Client: A lysine on a strand of my target, a bacterial DUF2442 domain-containing protein, faces the heavy chain of an antibody Fv.

The target sequence is: MMHDIINAKYIDDYRIHLFFENSVNGILDFKEYINKKGLFSKFKDIDFFKNFYINKDIGTICWADNLDIAPETLYYKLTNENLPEWIEV

The starting Fv is: VH: QVQLVQSGAEVKKPGASVKVSCKGSGYNFNLYYHHWVRQAPGQRLEWIGEIYPLIGYTKYNQKFKGRVTLTVDISASTAYMELSSLRSEDTAVYYCAREFLLDNLSWLDIWGQGTLVTVSS VL: DVVMTQSPLSLPVTPGEPASISCRSSQSLEKGNGIQLLNWYLQKPGQSPQLLIYGASNRASGVPDRFSGSGSGTDFTLKISRVEAEDVGVYYCMQGLDSPYTFGQGTKVEIK

This is the structural model for those sequences.
């Protein structure tokens, strides 16, 4: 199942508001990535992190150096991280 | 068709509060950021803050921290800006505006008609 | 805060003549993939602001071809190829990169 990201807005620190094509949206905290090895360690440079864009060809958020994150990974994190909304149903 | 309609002009004394409303119509109000911007006489436009109705997210210009509160009535598609501890320098026209996002860009595409708030002793 | 500086602040023009307005930012407004988070608004007398140009160079819907935007990084320009009477008002640039979002001082265009 594909959940394309169509827009993103930088909020503060390591938080980005993601918008999916099915109207699901919310703020995700990417701070967990700063301690990962490899290309994600570049997020320690906040200016590198803030300089993201949406690649419409693959439907996800991208950074320089061909760094991207699978939109399904972000969708799952977002929909499970809205626990108060799930409880209020 | 798409529009933002604001409440009418207000005259206030220093130290009072004012609450301006902004009703959106012709679109799904809850899927957009809404911003508040003011313009004092002869001055540039000044950003006050933003709100995202669906999750109640707010961000304020630190210049106004502690005096401004942005809220929404989701069922009425109406945003509110409340500014407290009014001073004469808060005399301005207050605008609400909708933020549109497209192709990694954003802008304020629809503006309310403005609400004049006059603070005088 | 990102400081936005416009030049000139007053621009009297003869109808049919070109006009050019400069906007400089205190830091680059370029985002990844060459995106420029710079927008232009016109506030006609007695009206609320209206969008003219988004992303430095894209005309908003319904904006005549005589308006054009250019620039990147910290330097941006709005041009009106031939000013008409309906173009009078105050022109503002606005950066959309960082909160608090900020506007230039405005450029008042008027018929002389």
């Amino acid at each position: 199942m594909m959940h394309d990201i169509i827009n993103a807005k930088y909020i503060d620190d390591y938080r980005i508001h993601l918008f999916f094509e099915n109207s699901v949206n919310g703020i995700l905290d990417f701070k967990e990535y700063i301690n990962k090895k490899g290309l994600f360690s570049k997020f320690k440079d906040i200016d590198f992190f803030k300089n993201f864009y949406i690649n419409k060809d693959i439907g996800t958020i991208c950074w320089a150096d061909n760094l991207d994150i699978a939109p399904e990974t972000l969708y799952y994190k977002l929909t499970n991280e809205n626990l108060p909304e799930w409880i209020e149903v | 068709q798409v529009q933002l309609v604001q409440s009418g002009a207000e005259v206030k004394k220093p130290g009072a509060s004012v609450k301006v409303s902004c009703k959106g119509s012709g679109y799904n109000f809850n899927l957009y950021y809404h911003h508040w911007v003011r313009q004092a006489p002869g001055q540039r436009l000044e950003w006050i803050g933003e709100i995202y109705p669906l999750i109640g997210y707010t961000k304020y210009n630190q210049k106004f921290k502690g005096r401004v509160t942005l809220t929404v009535d989701i069922s009425a598609s109406t945003a509110y800006m409340e500014l407290s501890s009014l001073r004469s320098e808060d005399t301005a026209v207050y605008y609400c505006a909708r933020e549109f996002l497209l192709d990694n860009l954003s802008w304020l595409d629809i503006w309310g008609q403005g609400t004049l708030v006059t603070v005088s002793s | 805060d990102v400081v936005m500086t416009q030049s000139p602040l007053s621009l009297p023009v003869t109808p049919g003549e070109p006009a050019s307005i400069s906007c400089r930012s205190s830091q680059s407004l370029e985002k990844g993939n060459g995106i420029q988070l710079l927008n232009w608004y016109l506030q006609k007398p007695g009206q609320s602001p209206q969008l003219l140009i988004y992303g430095a160079s894209n005309r908003a819907s319904g904006v005549p071809d005589r308006f054009s935007g250019s620039g990147s990084g910290t330097d941006f320009t709005l041009k009106i190829s031939r000013v008409e009477a309906e173009d009078v008002g105050v022109y503002y640039c606005m950066q959309g990169l960082d909160s608090p979002y900020t506007f230039g001082q405005g450029t008042k265009v008027e018929i002389k």

How do they meet?

Consultant: Every structure and binding outcome here comes from computation, and none from an experiment. Numbering runs sequentially along each chain. Your lysine, target K9, forms salt bridges with heavy-chain E50 and E99. Beside it, heavy-chain Y33 and Y52 rest against target H17 and F19, while CDR-H3 and the light chain reach the target's stretch from K50 to K56.

Client: What comes of heavy-chain N104Y with light-chain D98W in the first round?

Consultant: The pair makes a poorer predicted binder than the start. In CDR-H3, the tyrosine still touches target Y53 but loses the asparagine's packing and backbone-directed hydrogen bond at target I54. In CDR-L3, tryptophan gives up the salt bridge to target K50. Either loss could matter, and neither edit is kept.

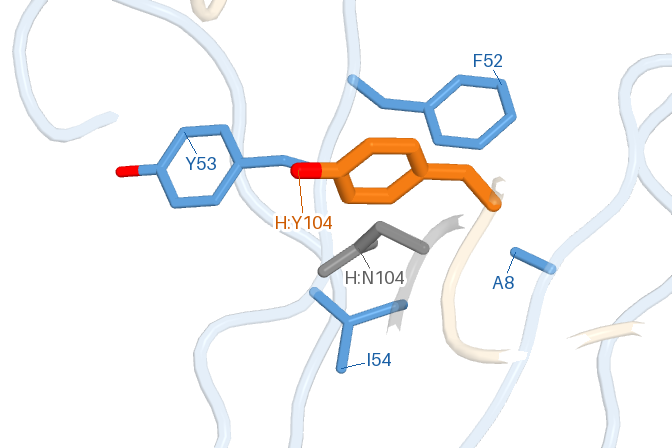
Heavy-chain N104Y is shown near target F52, Y53 and I54, with the old side chain gray, the new one orange and target residues blue. In every panel, a dashed line is a polar contact in that particular model; only those that persist from model to model count as bonds in the text.

Client: And heavy-chain D103T with N104R?

Consultant: Predicted binding is about level, so the start remains the running best. Threonine loses the salt bridge to target K56, but its backbone hydrogen-bonds to target N7 and A8. Arginine leaves target Y53 and I54 to bond with the backbone of target K50 and F52. The gains and losses may cancel.

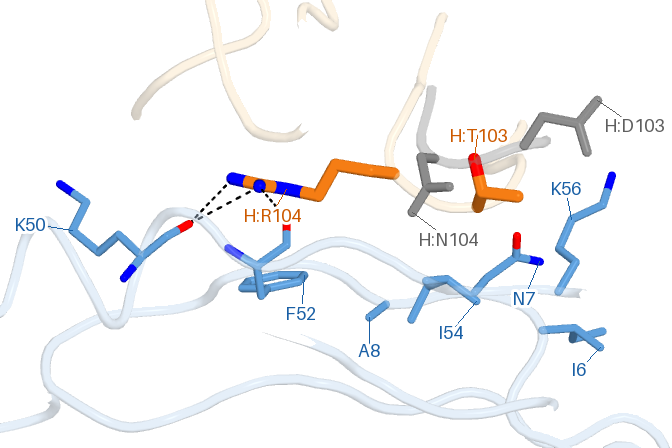
Heavy-chain D103T and N104R appear with target N7, A8, K50, F52 and K56.

Client: What about reversing charges, with heavy-chain E99R and light-chain D98K?

Consultant: That is a far poorer predicted binder, with no reliable placement on the target. The original acids pair with target K9 and K50, respectively. Positive side chains would plausibly repel those lysines, though the blame cannot be divided between the edits.

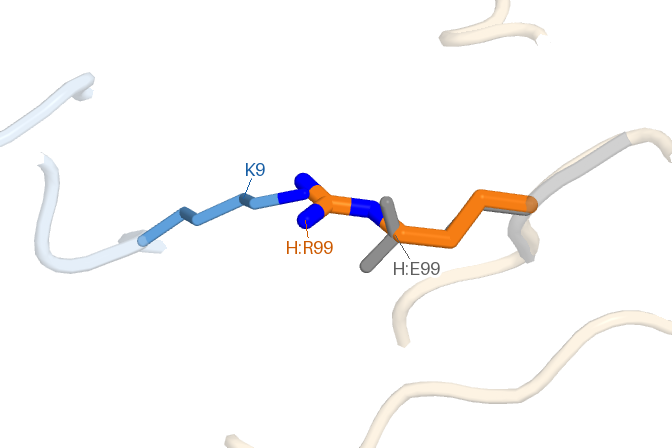
Heavy-chain E99R is laid onto the earlier design's pose beside target K9.

Client: How does heavy-chain Y52H do alongside N104R?

Consultant: It gives a poorer predicted binder. In CDR-H2, the tyrosine covers target H17, F19 and N25 and hydrogen-bonds to the last, whereas histidine reaches only H17. Arginine lies against target F52 and Y53. Since the second round tolerates that arginine, the smaller ring is the likelier cause.

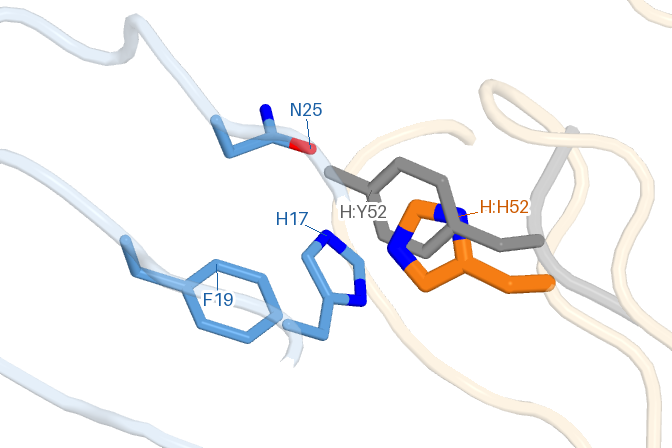
Heavy-chain Y52H is drawn with target H17, F19 and N25.

Client: Heavy-chain Y33E with N104F?

Consultant: The result is a much poorer predicted binder, and its pose is too uncertain to read. Heavy-chain Y33, in CDR-H1, normally nestles against target K9, H17 and F19, hydrogen-bonding to the histidine. Glutamate probably cannot replace that broad ring, while phenylalanine lacks the asparagine's hydrogen-bonding group.

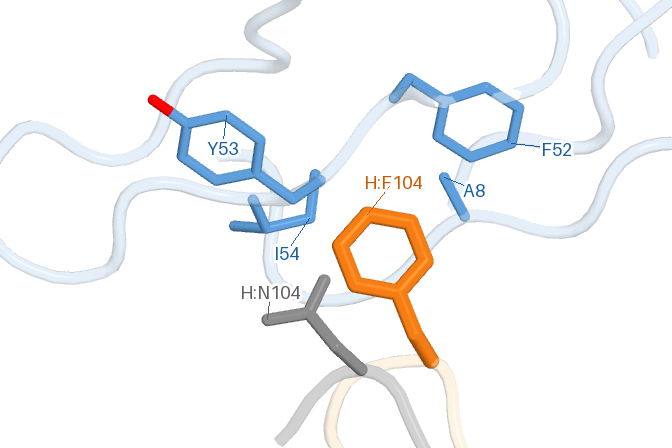
Heavy-chain N104F appears with target A8, F52, Y53 and I54.

Client: What happens with heavy-chain E50Y and L101N?

Consultant: This variant is a poorer predicted binder. The tyrosine loses the salt bridge to target K9 and finds no lasting partner. In CDR-H3, asparagine trades leucine's packing against target N7 and F19 for contact with K9 and a backbone hydrogen bond to N7. The pose shifts and heavy-chain Y33 leaves target H17, suggesting that the original pair helps position the antibody.

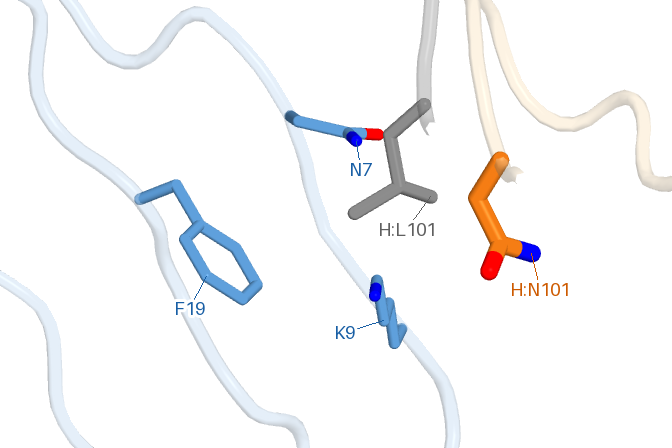
Heavy-chain L101N is shown among target N7, K9 and F19.

Client: And heavy-chain Y57V with N104F?

Consultant: They produce a poorer predicted binder, so the start still stands. In CDR-H2, valine touches target I27 in place of I11. Phenylalanine keeps the packing against target Y53 and I54 but cannot hydrogen-bond to the backbone there. New hydrogen bonds elsewhere apparently do not compensate.

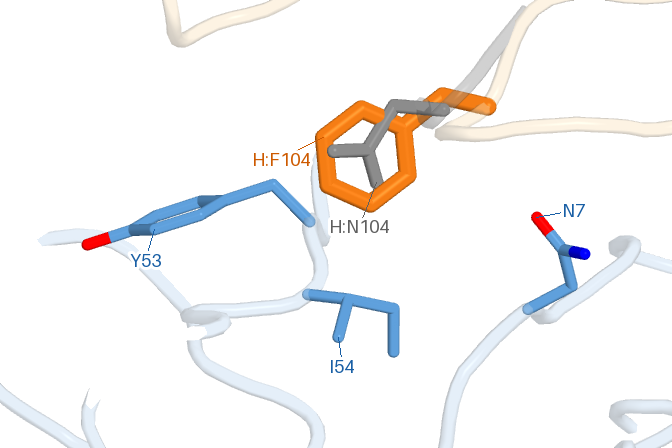
Heavy-chain N104F sits beside target N7, Y53 and I54.

Client: Where do heavy-chain D103G and light-chain N33M lead?

Consultant: To a better predicted binder, which becomes the running best. Glycine surrenders the salt bridge to target K56, and its backbone hydrogen-bonds to target N7. Methionine, in CDR-L1, retains contact with target Y53, and heavy-chain K59 gains a bond to the backbone of target I11. A more flexible loop or a more hydrophobic neighbour for the target's ring could explain the gain.

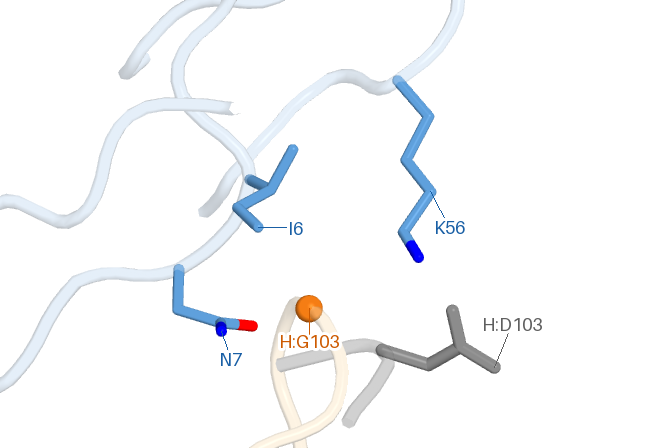
Heavy-chain D103G is drawn with target I6, N7 and K56.

Client: On that background, what about heavy-chain Y52V and I55L?

Consultant: That combination is a poorer predicted binder. Valine only grazes target H17 and lets go of F19 and N25. Leucine, also in CDR-H2, keeps target I27 and adds H17, but seemingly cannot make up for the missing ring.

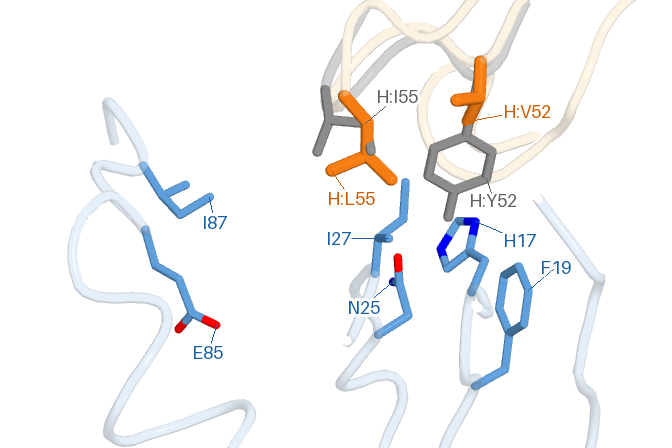
Heavy-chain Y52V and I55L appear with target H17, F19, N25 and I27.

Client: And heavy-chain Y52F with Y57A?

Consultant: Again we have a poorer predicted binder. Phenylalanine preserves the ring's packing, though not the hydrogen bond to target N25. Alanine scarcely reaches target I27, where the tyrosine spans both I11 and I27 in the running best. Uncovering that hydrophobic patch is a plausible cost.

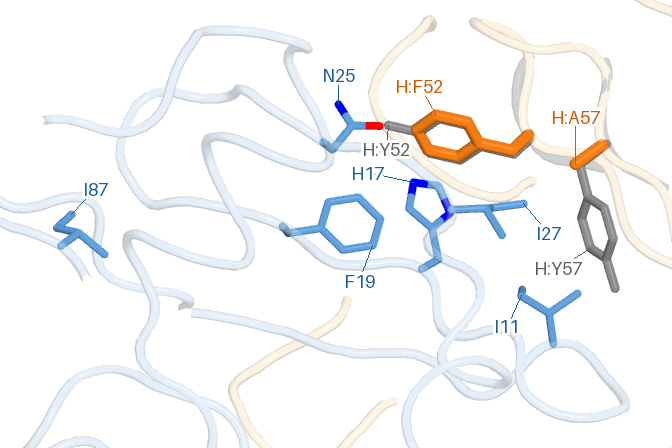
Heavy-chain Y52F and Y57A are shown with target I11, H17, F19, N25 and I27.

Client: How do heavy-chain L31Y and E50Y fare?

Consultant: Together they make a poorer predicted binder. The new CDR-H1 tyrosine merely skims target S23 and N25, remaining as peripheral as the leucine. Heavy-chain Y50 leans on target K9 without balancing its charge, so I suspect the lost salt bridge.

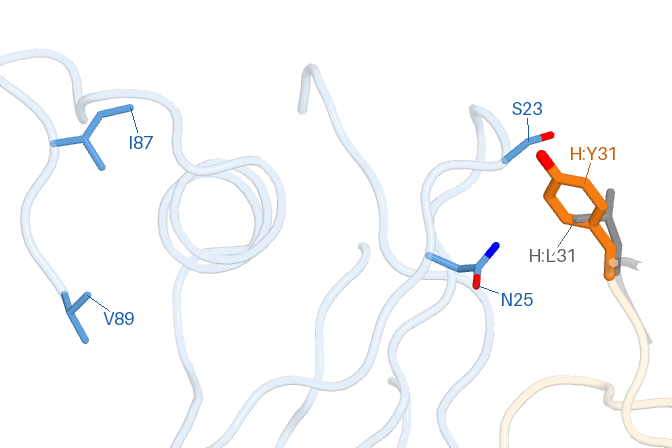
Heavy-chain L31Y is drawn near target S23 and N25.

Client: What of light-chain D98N and Y101F?

Consultant: Predicted binding is essentially unchanged, and neither CDR-L3 edit is kept. Asparagine drops the salt bridge to target K50, and phenylalanine loses a faint contact with target K9. That bridge to K50 therefore looks dispensable.

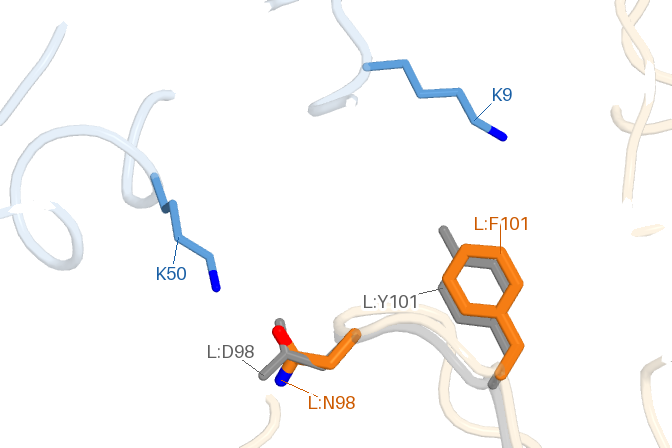
Light-chain D98N and Y101F appear with target K9 and K50.

Client: Heavy-chain N28V with light-chain G32Q?

Consultant: It is a comparable predicted binder, so the running best holds. Heavy-chain position 28, in CDR-H1, has no stable contact either way. In CDR-L1, glutamine keeps the backbone hydrogen bond to target N51 and adds packing against N51 and Y53. Meanwhile heavy-chain N104 moves its bond from target I54 to F52, and heavy-chain K59 releases target I11, perhaps offsetting the added packing.

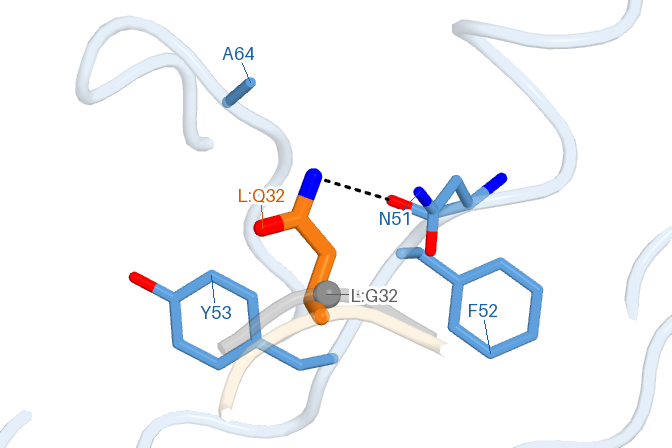
Light-chain G32Q is shown with target N51, F52, Y53 and A64.

Client: What if heavy-chain Y52F comes with I55L?

Consultant: That is a better predicted binder, and both edits carry forward. Phenylalanine covers target H17, F19 and N25 without the tyrosine's hydrogen bond, and leucine takes over contact with target I27. These contacts do not explain the gain. However, the ninth round's variant differs only in having valine at heavy-chain 52, so the predictions clearly prefer the ring to valine there.

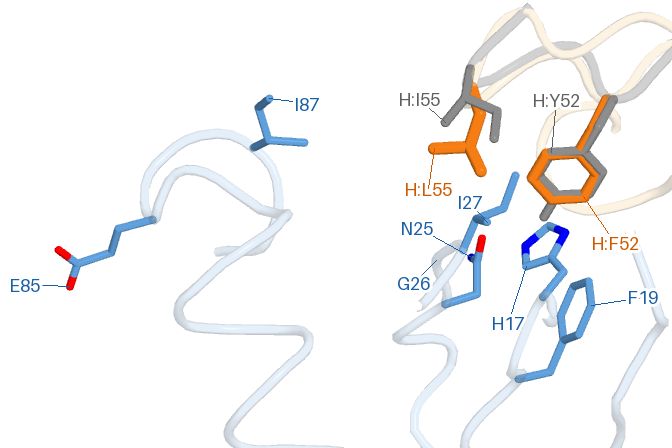
Heavy-chain Y52F and I55L sit beside target H17, F19, N25 and I27.

Client: How about heavy-chain Y33R and L101Q?

Consultant: A far poorer predicted binder results, without a trustworthy pose. The edits remove the ring against target K9 and H17 and the leucine against target N7 and F19. Arginine may repel the lysine, and polar glutamine may suit the target's phenylalanine badly.

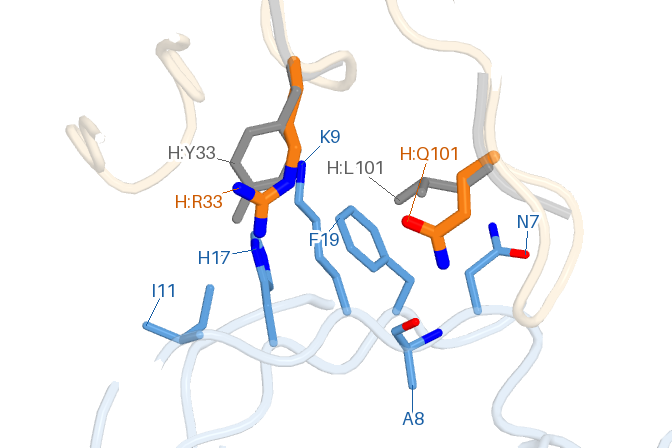
Heavy-chain Y33R and L101Q are laid onto the earlier design's pose near target N7, K9, H17 and F19.

Client: And heavy-chain F52S with G103Q?

Consultant: This too is a much poorer predicted binder. Serine loses hold of target H17, F19 and N25, and heavy-chain Y57 comes off target I27. Glutamine retains the backbone bond to target N7 and adds contact with K56, which points to the lost ring as the main problem.

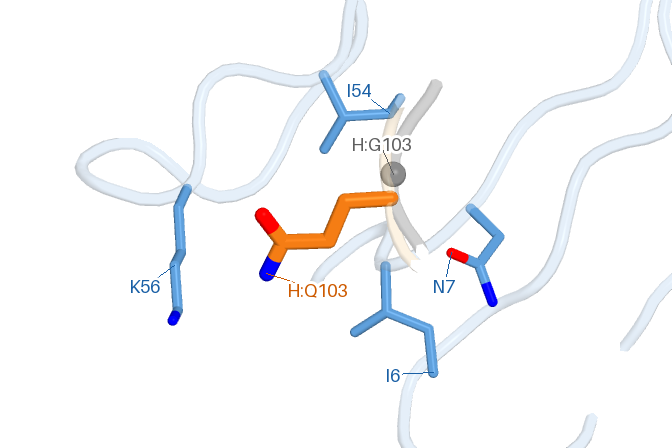
Heavy-chain G103Q is drawn with target I6, N7, I54 and K56.

Client: What does heavy-chain N104R do with light-chain G32Q?

Consultant: The pair yields a better predicted binder and becomes the running best. Arginine bonds to the backbone of target K50 and F52, where asparagine bonds to F52 and I54, and its packing moves from target Y53 to F52. Glutamine adds contact with target N51, Y53 and A64. Neither edit brings a gain in its earlier pairings, so they may cooperate, with glutamine covering the ring that arginine leaves, although the background also differs.

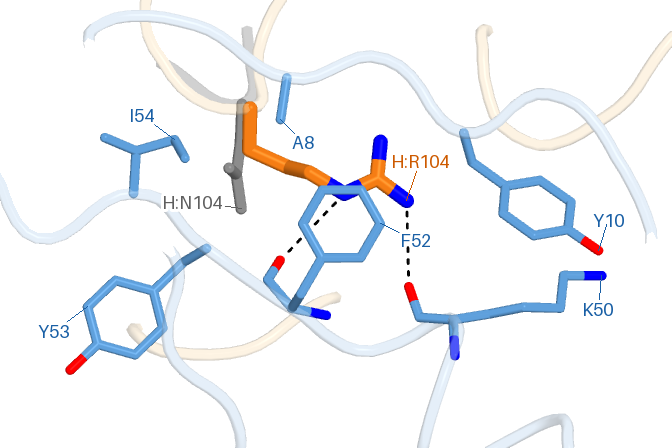
Heavy-chain N104R appears with target K50, F52, Y53 and I54.

Client: And light-chain Q32L with D98E?

Consultant: Predicted binding stays about the same, and the edits are not adopted. Leucine keeps glutamine's contacts and adds target W63, while glutamate only brushes target K50, losing the salt bridge. Both positions may tolerate these swaps, or their effects may cancel.

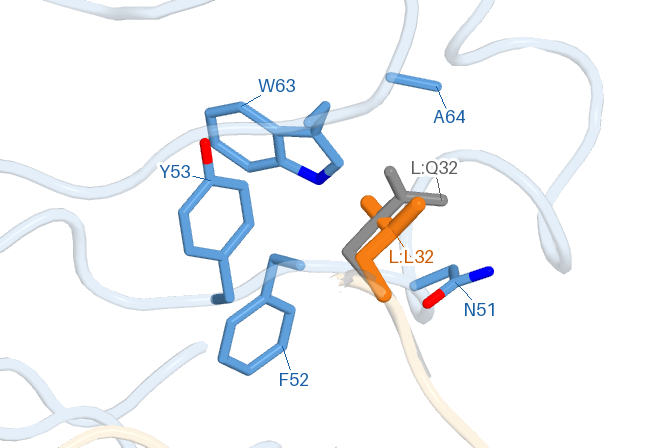
Light-chain Q32L is shown with target N51, Y53, W63 and A64.

Client: Which design comes out best overall?

Consultant: The one carrying heavy-chain Y52F, I55L, D103G and N104R with light-chain G32Q and N33M. It is a far better predicted binder than the start, and its interface is modelled with confidence.

Its sequence is: VH: QVQLVQSGAEVKKPGASVKVSCKGSGYNFNLYYHHWVRQAPGQRLEWIGEIFPLLGYTKYNQKFKGRVTLTVDISASTAYMELSSLRSEDTAVYYCAREFLLGRLSWLDIWGQGTLVTVSS VL: DVVMTQSPLSLPVTPGEPASISCRSSQSLEKQMGIQLLNWYLQKPGQSPQLLIYGASNRASGVPDRFSGSGSGTDFTLKISRVEAEDVGVYYCMQGLDSPYTFGQGTKVEIK

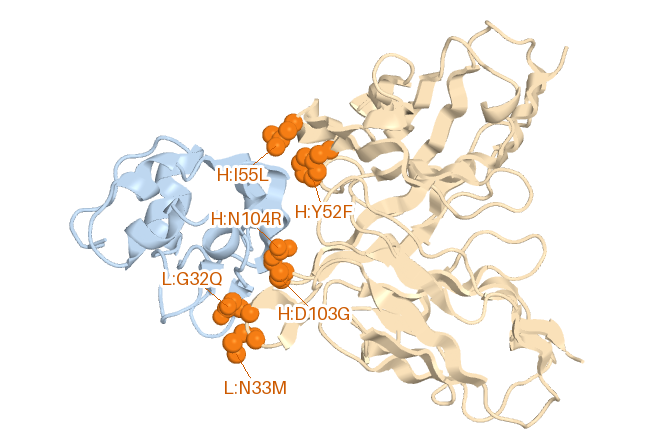
The whole final complex shows the target in pale blue, the binder in pale orange and side chains that differ from the start as orange spheres.

Client: So what does this target want from a binder?

Consultant: The predictions favor acids at heavy-chain 50 and 99 around target K9, with tyrosine at heavy-chain 33 against K9 and H17. For the target's patch of I11, F19 and I27, they favor heavy-chain phenylalanine at 52, leucines at 55 and 101, and tyrosine at 57.

Along the target's exposed backbone, they favor heavy-chain glycine at 103, bonding around target I6 to A8, and arginine at 104, reaching target K50 and F52. That arginine does best alongside light-chain glutamine at 32, which joins light-chain methionine at 33 on target Y53. Light-chain 98 seems able to do without its salt bridge.

They disfavor positive charge near target K9, tyrosine at heavy-chain 50, smaller side chains at heavy-chain 52 or 57, charged ones at heavy-chain 33, polar ones at heavy-chain 101 and aromatics at heavy-chain 104. Because the edits come in pairs, most of these single-position preferences remain inferences.